Engineer: The target is bacterial phosphoheptose isomerase: MKEIFQAELKSLIDLIQAIRSDELQAAADLIRKTPGKLIILGNGGSNGVASHMAEDYTNNFKPTLCFSDAAFMSCFANDFGWENAFQRWLQNFALPGDTLILISSSGASRNILNCAEWAIANGYPLISLSGFKPENPLRQLGDVRFYVESQSYKDVELMHAIILHTILEALIKSKTAQ

The starting design is this minibinder: MSDAEYAEFIRDAIARIERRIRELDRDGDGDDDGDDDTRRRVRRVLEAAIARLRRLLRRLERQ

Predicted starting complex, target first:
Amino acid sequence: MKEIFQAELKSLIDLIQAIRSDELQAAADLIRKTPGKLIILGNGGSNGVASHMAEDYTNNFKPTLCFSDAAFMSCFANDFGWENAFQRWLQNFALPGDTLILISSSGASRNILNCAEWAIANGYPLISLSGFKPENPLRQLGDVRFYVESQSYKDVELMHAIILHTILEALIKSKTAQ
Amino acid sequence: MSDAEYAEFIRDAIARIERRIRELDRDGDGDDDGDDDTRRRVRRVLEAAIARLRRLLRRLERQ
Repeated sequence: MKEIFQAELKSLIDLIQAIRSDELQAAADLIRKTPGKLIILGNGGSNGVASHMAEDYTNNFKPTLCFSDAAFMSCFANDFGWENAFQRWLQNFALPGDTLILISSSGASRNILNCAEWAIANGYPLISLSGFKPENPLRQLGDVRFYVESQSYKDVELMHAIILHTILEALIKSKTAQ
Repeated sequence: MSDAEYAEFIRDAIARIERRIRELDRDGDGDDDGDDDTRRRVRRVLEAAIARLRRLLRRLERQ
């Protein structure tokens, strides 16, 4: 057990140290300048990250939504197909002035890519979080782009939560210092 | 959001997308044969977005 814990700890520390401070600052600056709300989207474990961060950001900084409602999700998946459900929800809830945060561990989830393409086509500022393959499509999209070099869903999801939490801490500290 | 504020939102979006295209063109000079397909698809998305946003901006400015 101790060996398993130490290996996991080392892996996470290495991933944390690879995240650039200037990218964290750029994301914080983008969010600070956002006149509207934030919307965070992701699948599975990344939907868990999105939902948790939506609560934390709302409680501590500004209104933030995620798409987790089972009635909407099942209805839109049934009516429009899974790959379009998130984008259909997004176009009903995004307003001009909002910033979008899109999470896909693989960077290749079709439903998340459809949201990214819709966001860009409609002029929304976009922060993307991806992992797995370094050349994944989501990594190429967004005004600020985070990539976690790992093939582990668990480590990528943990790292995406750490990134979003760190950005929130920076936003809280800058608000208090004013 | 007023029409003037919305037009400025669209202008900012166009500027951000133009910057991203310039970054892609610089990165595309690399020796990466199999992954040029991803870069080409992303460039097409960005170019289509600019064309759409420019049409929208023209309509807003005519009012």

Where do they meet?

Analyst: The binder's two helices cover a target surface that includes the loops at Pro96 and Gly123 to Pro125, the helix carrying Ile120, and the stretch from Glu135 to Arg145. All structures and binding effects here are computed, so they may be mistaken.

Engineer: Every mutation is in the binder, and the best design so far is the baseline. The first round is p.Ala13Gly, where alanine rests on the target's Gly123. What happens?

Analyst: It is predicted to be beneficial and becomes the baseline. Glycine only grazes Gly123, while the binder's Arg16 adds a hydrogen bond to the target's Tyr124 backbone. Removing the methyl may let the helix settle against this loop.

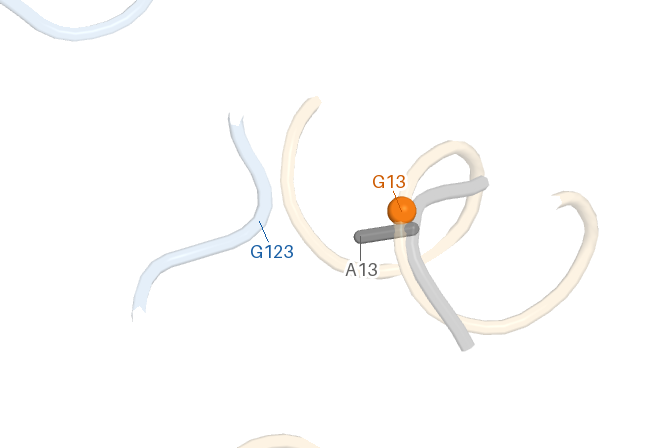
The p.Ala13Gly site beside the target's Gly123, with old side chains gray, new ones orange and target residues blue. The close-ups each come from a single predicted structure, whose polar contacts are dashed; the text counts only contacts that most of the models share.

Engineer: What about p.Phe9Leu + p.Arg16Tyr + p.Arg20Met, in the first helix? Phe9 covers the target's Pro96, Gly97 and Gly123 to Pro125. Arg16 bonds to that latter loop's backbone and pairs with Asp143. Arg20 hydrogen-bonds to the target's Gln140 and lies against Arg145.

Analyst: A large predicted loss, with no reliable placement of the binder. An aromatic ring and two charges vanish together, so no single mutation can be blamed.

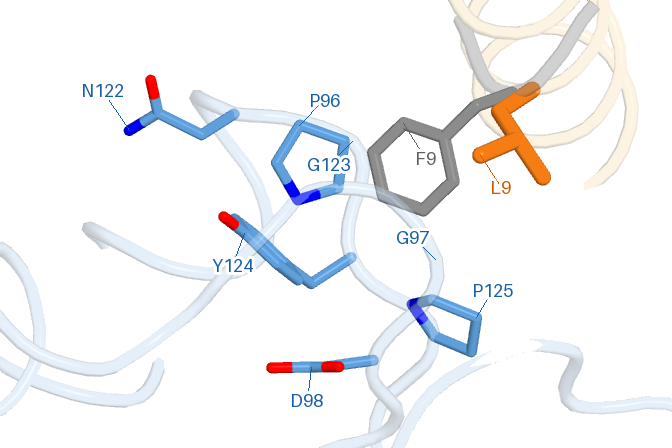
The p.Phe9Leu mutation, overlaid on the earlier pose, near the target's Pro96 and Gly123 to Pro125.

Engineer: And p.Asp12Gly? That first-helix aspartate has no lasting target contact.

Analyst: It is predicted to be neutral, so the baseline stays. Glycine makes no contact either. Arg16 loses its bond to the target's Tyr124, suggesting that bond is dispensable.

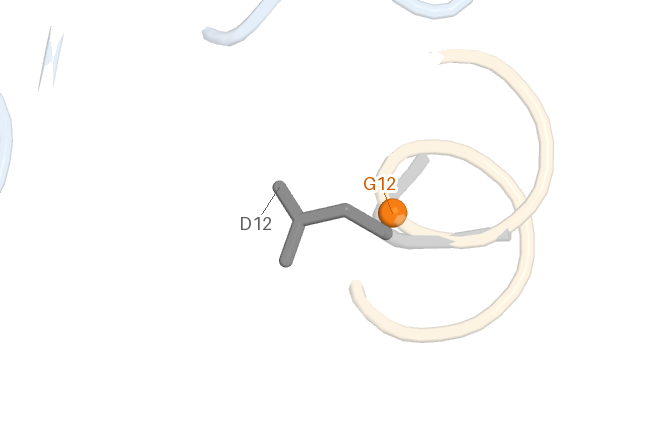
The p.Asp12Gly site, with no target residue near enough to draw.

Engineer: Next is p.Arg16Tyr + p.Arg20Gln + p.Leu24Val. The arginines hold the target's Asp143 and Gln140, and Leu24 just brushes Gln140.

Analyst: This is predicted to be very harmful, leaving no trustworthy pose. Losing the arginines' polar contacts is a plausible cause, though the effects can't be separated.

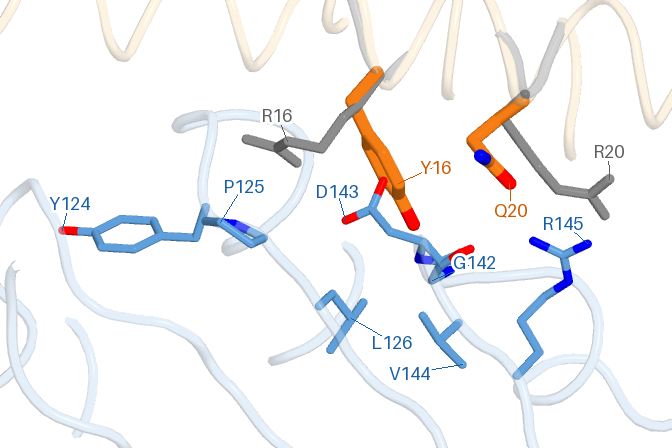
The p.Arg16Tyr and p.Arg20Gln mutations, overlaid on the earlier pose, near the target's Pro125, Asp143 and Arg145.

Engineer: How does p.Asp35Thr fare? This second-helix aspartate skims the target's Glu135.

Analyst: It is predicted to be harmless but isn't kept. Threonine has no persistent contact, so any repulsion between the acids probably matters little.

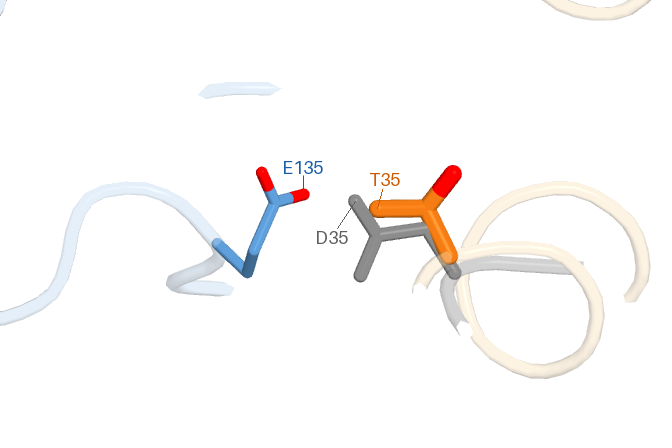
The p.Asp35Thr site beside the target's Glu135.

Engineer: Then p.Phe9His, changing the ring that spans the target's Pro96 and Gly123 loops?

Analyst: The prediction is a loss. Histidine keeps Pro96, Gly123 and Tyr124 and bonds to the target's Asn122 backbone, but gives up Gly97 and Pro125. Arg16's bond to Tyr124 also goes. A smaller, polar ring likely covers this proline-lined patch less well.

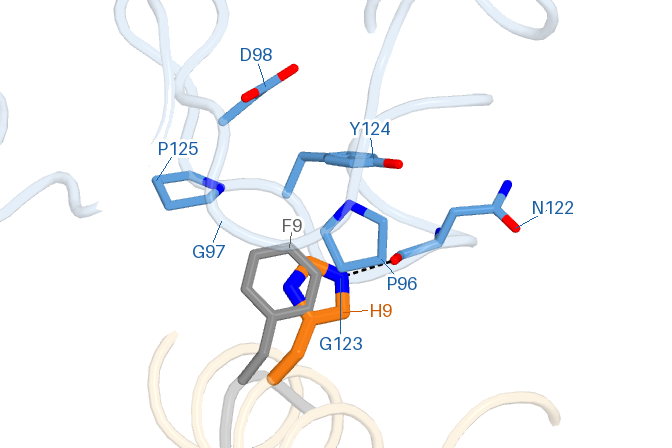
The p.Phe9His site among the target's Pro96, Gly97 and Asn122 to Pro125.

Engineer: What of p.Glu23Tyr? The first-helix glutamate forms a salt bridge with the target's Arg145.

Analyst: That is predicted to be deleterious. Tyrosine finds no stable partner, and a new bridge from the binder's Arg41 to the target's Glu117 doesn't compensate. The acid may help by offsetting the neighboring positive charges of Arg145 and the binder's Arg20.

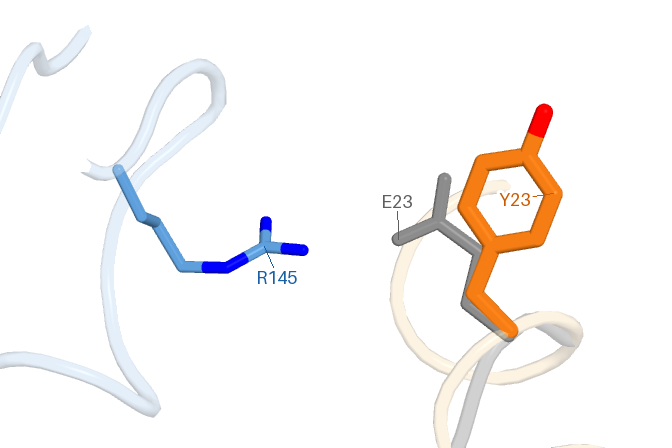
The p.Glu23Tyr site beside the target's Arg145.

Engineer: Consider p.Arg20Leu. Arg20 bonds to the target's Gln140, including its backbone, while sitting near the like-charged Arg145.

Analyst: The predicted loss is large. Leucine makes only glancing contact with the target's Gly142 and Arg145, and Arg16's bond to Tyr124 disappears. Arginine's reach and hydrogen bonding apparently outweigh the repulsion.

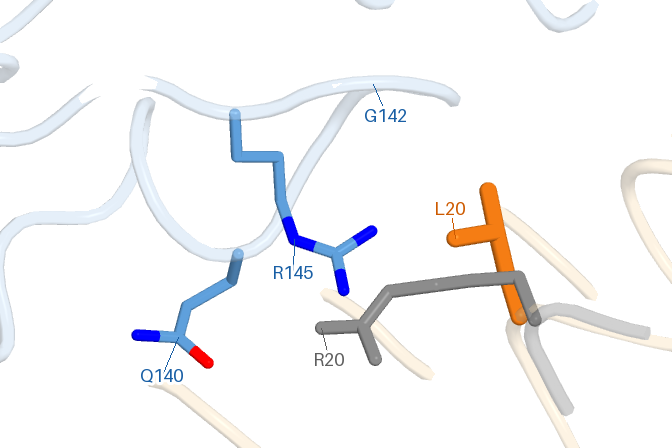
The p.Arg20Leu site near the target's Gln140, Gly142 and Arg145.

Engineer: And p.Arg16Lys? Arg16 bonds to the backbone of the target's Gly123 and Tyr124, lies on Pro125 and bridges to Asp143.

Analyst: It is predicted to be strongly deleterious, with no dependable pose. Charge alone seems insufficient. Arginine's broad, flat guanidinium group can engage backbone and carboxylate together, which lysine's single amine probably can't match.

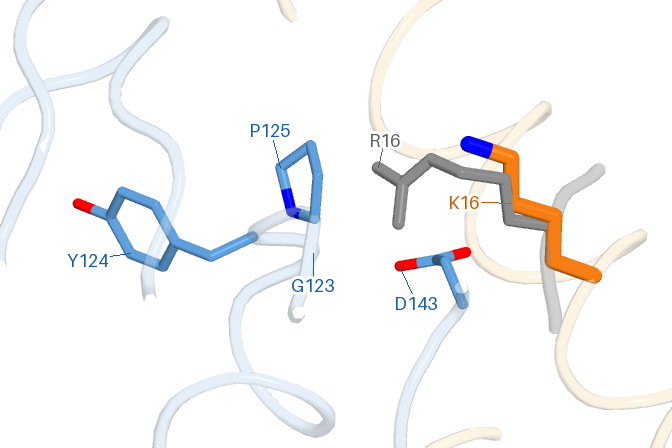
The p.Arg16Lys site near the target's Gly123 to Pro125 and Asp143.

Engineer: Now p.Arg16Lys + p.Ile17Lys + p.Arg20Tyr. Between the arginines that hold the target's Asp143 and Gln140, Ile17 sits against its Ile120.

Analyst: Another large predicted loss, and the placement is uncertain. Since p.Arg16Lys does as much alone, this says little about the other mutations.

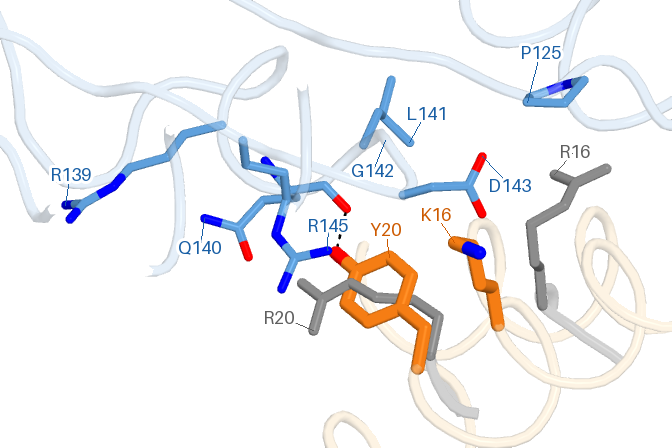
The p.Arg20Tyr and p.Arg16Lys sites near the target's Pro125, Gln140, Asp143 and Arg145.

Engineer: What about p.Phe9His + p.Ile17Met + p.Arg20Lys? The original residues meet the target's Pro96, Ile120 and Gln140, respectively.

Analyst: Together they are predicted to be very harmful, yielding no credible pose. Histidine alone costs less, so the other mutations likely add damage, in unknown shares.

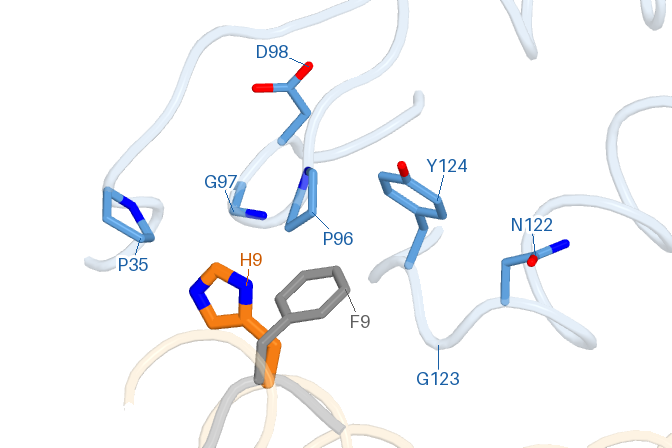
The p.Phe9His mutation, overlaid on the earlier pose, near the target's Pro96, Gly123 and Tyr124.

Engineer: In the second helix, p.Arg52Tyr? Arg52 hydrogen-bonds to the target's Asn122 and the backbone of Ala121.

Analyst: A large loss is predicted, and the binder has no well-defined position. A rigid tyrosine probably can't reproduce those bonds at the target helix's end.

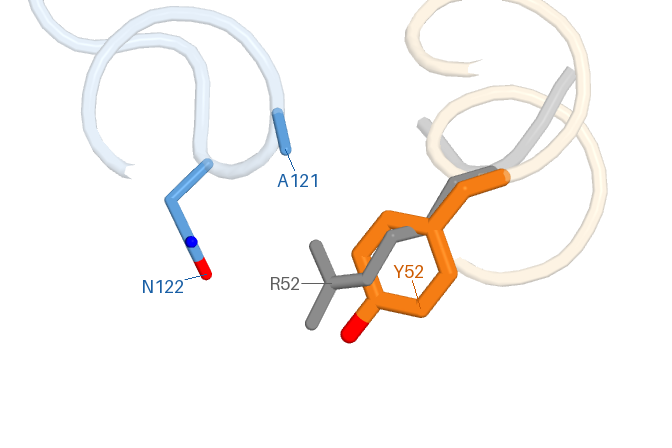
The p.Arg52Tyr site beside the target's Ala121 and Asn122.

Engineer: Next comes p.Asp27Glu + p.Asp32Ser + p.Val42Ala. Neither Asp27, in the first helix, nor Asp32, in the loop, holds the target. Val42, in the second helix, contacts its Gln140 and Leu141.

Analyst: This is a predicted gain and becomes the baseline. Glu27 grazes the target's Gln140 and Arg145, Ser32 stays clear, and Ala42 keeps only Gln140. The binder's Thr38 now meets Gln140, while Arg20 retains only its backbone bond there. Alanine may make room around Gln140, but no mutation can take individual credit.

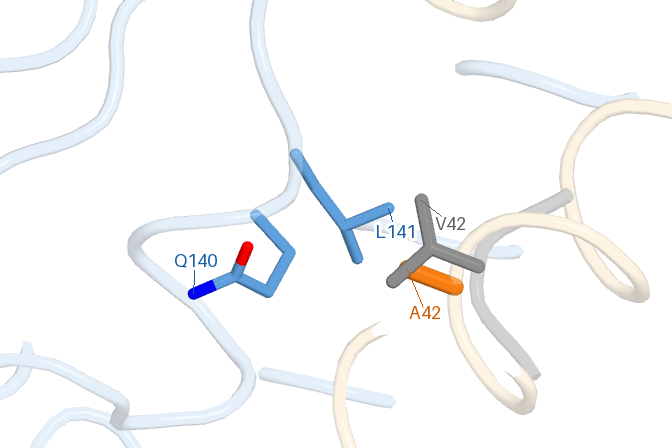
The p.Val42Ala site beside the target's Gln140 and Leu141.

Engineer: And p.Arg52Tyr on this baseline, where Arg52 still bonds to the target's Ala121 and Asn122?

Analyst: It is predicted to be harmful, though less severely. Tyrosine just brushes Ala121, making neither bond, and the binder's Leu53 loses the target's Gly123. Both backgrounds point to the value of those bonds.

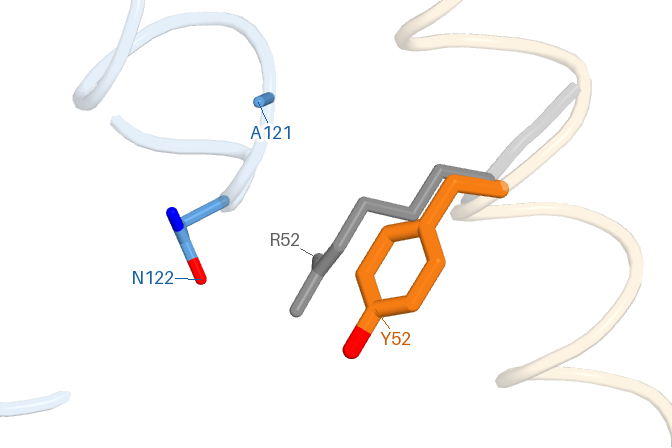
The p.Arg52Tyr site near the target's Ala121 and Asn122.

Engineer: How about p.Arg20Gln + p.Thr38Ala + p.Arg52Asn? Arg20 bonds to the target's Gln140 backbone, Thr38 touches its Pro137 and Gln140, and Arg52 holds Ala121 and Asn122.

Analyst: The combination is predicted to be deleterious. Gln20 bonds to the target's Asp143 instead, Ala38 keeps only Gln140, and Asn52 has no lasting contact. The binder's Glu27 replaces Glu23 as Arg145's partner. Shorter side chains probably miss the original anchors, though their separate costs are unknown.

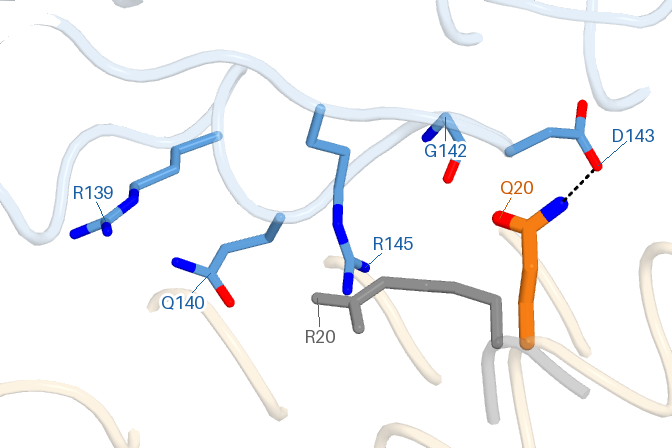
The p.Arg20Gln site near the target's Gln140, Asp143 and Arg145.

Engineer: What does p.Phe9Trp do, where phenylalanine covers the target's Pro96, Gly97 and Gly123 to Pro125?

Analyst: It is predicted to be neutral and isn't adopted. Tryptophan covers the same residues, and the binder's Arg52 adds packing against the target's Ala121. The patch seems to accept a larger ring without rewarding it.

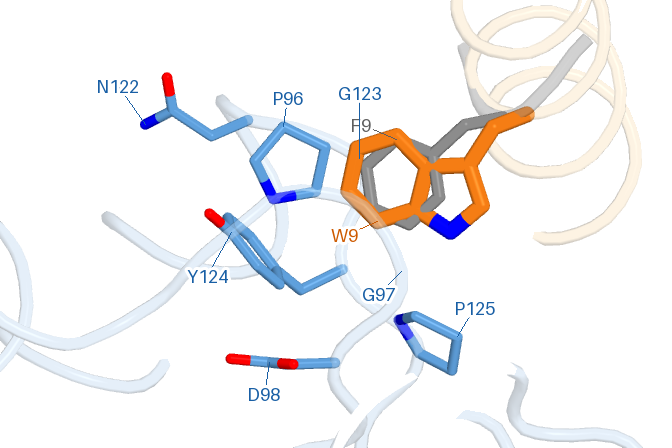
The p.Phe9Trp site among the target's Pro96, Gly97 and Gly123 to Pro125.

Engineer: Which design is best overall?

Analyst: The one carrying p.Ala13Gly + p.Asp27Glu + p.Asp32Ser + p.Val42Ala, predicted to be far better than the start, with a confidently modelled interface: MSDAEYAEFIRDGIARIERRIRELDREGDGDSDGDDDTRRRARRVLEAAIARLRRLLRRLERQ

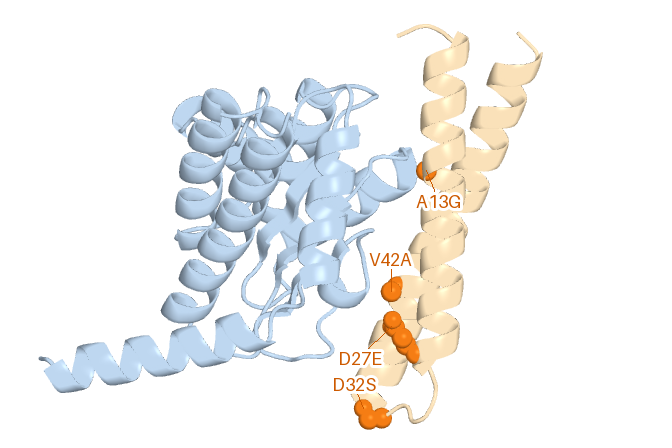
The final complex, with the target pale blue, the binder pale orange and side chains differing from the start as orange spheres.

Engineer: So what does this target want from a binder?

Analyst: The predictions favor arginines at binder positions 16, 20 and 52, reaching the target's backbone at Gly123, Gln140 and Ala121, with Arg16 also pairing with Asp143. They favor phenylalanine or tryptophan at 9 over the prolines, an acid at 23 facing Arg145, and glycine over alanine at 13. Alanine at 42 is supported only in combination. The binder's Ile17, Leu46, Ala49 and Leu53 supply nonpolar packing around the target's Ile120 and Ala121, though none is varied alone.

Binder positions 12 and 35 look tolerant. The predictions argue against histidine at 9, tyrosine at 23 and replacing the anchoring arginines, even with lysine at 16.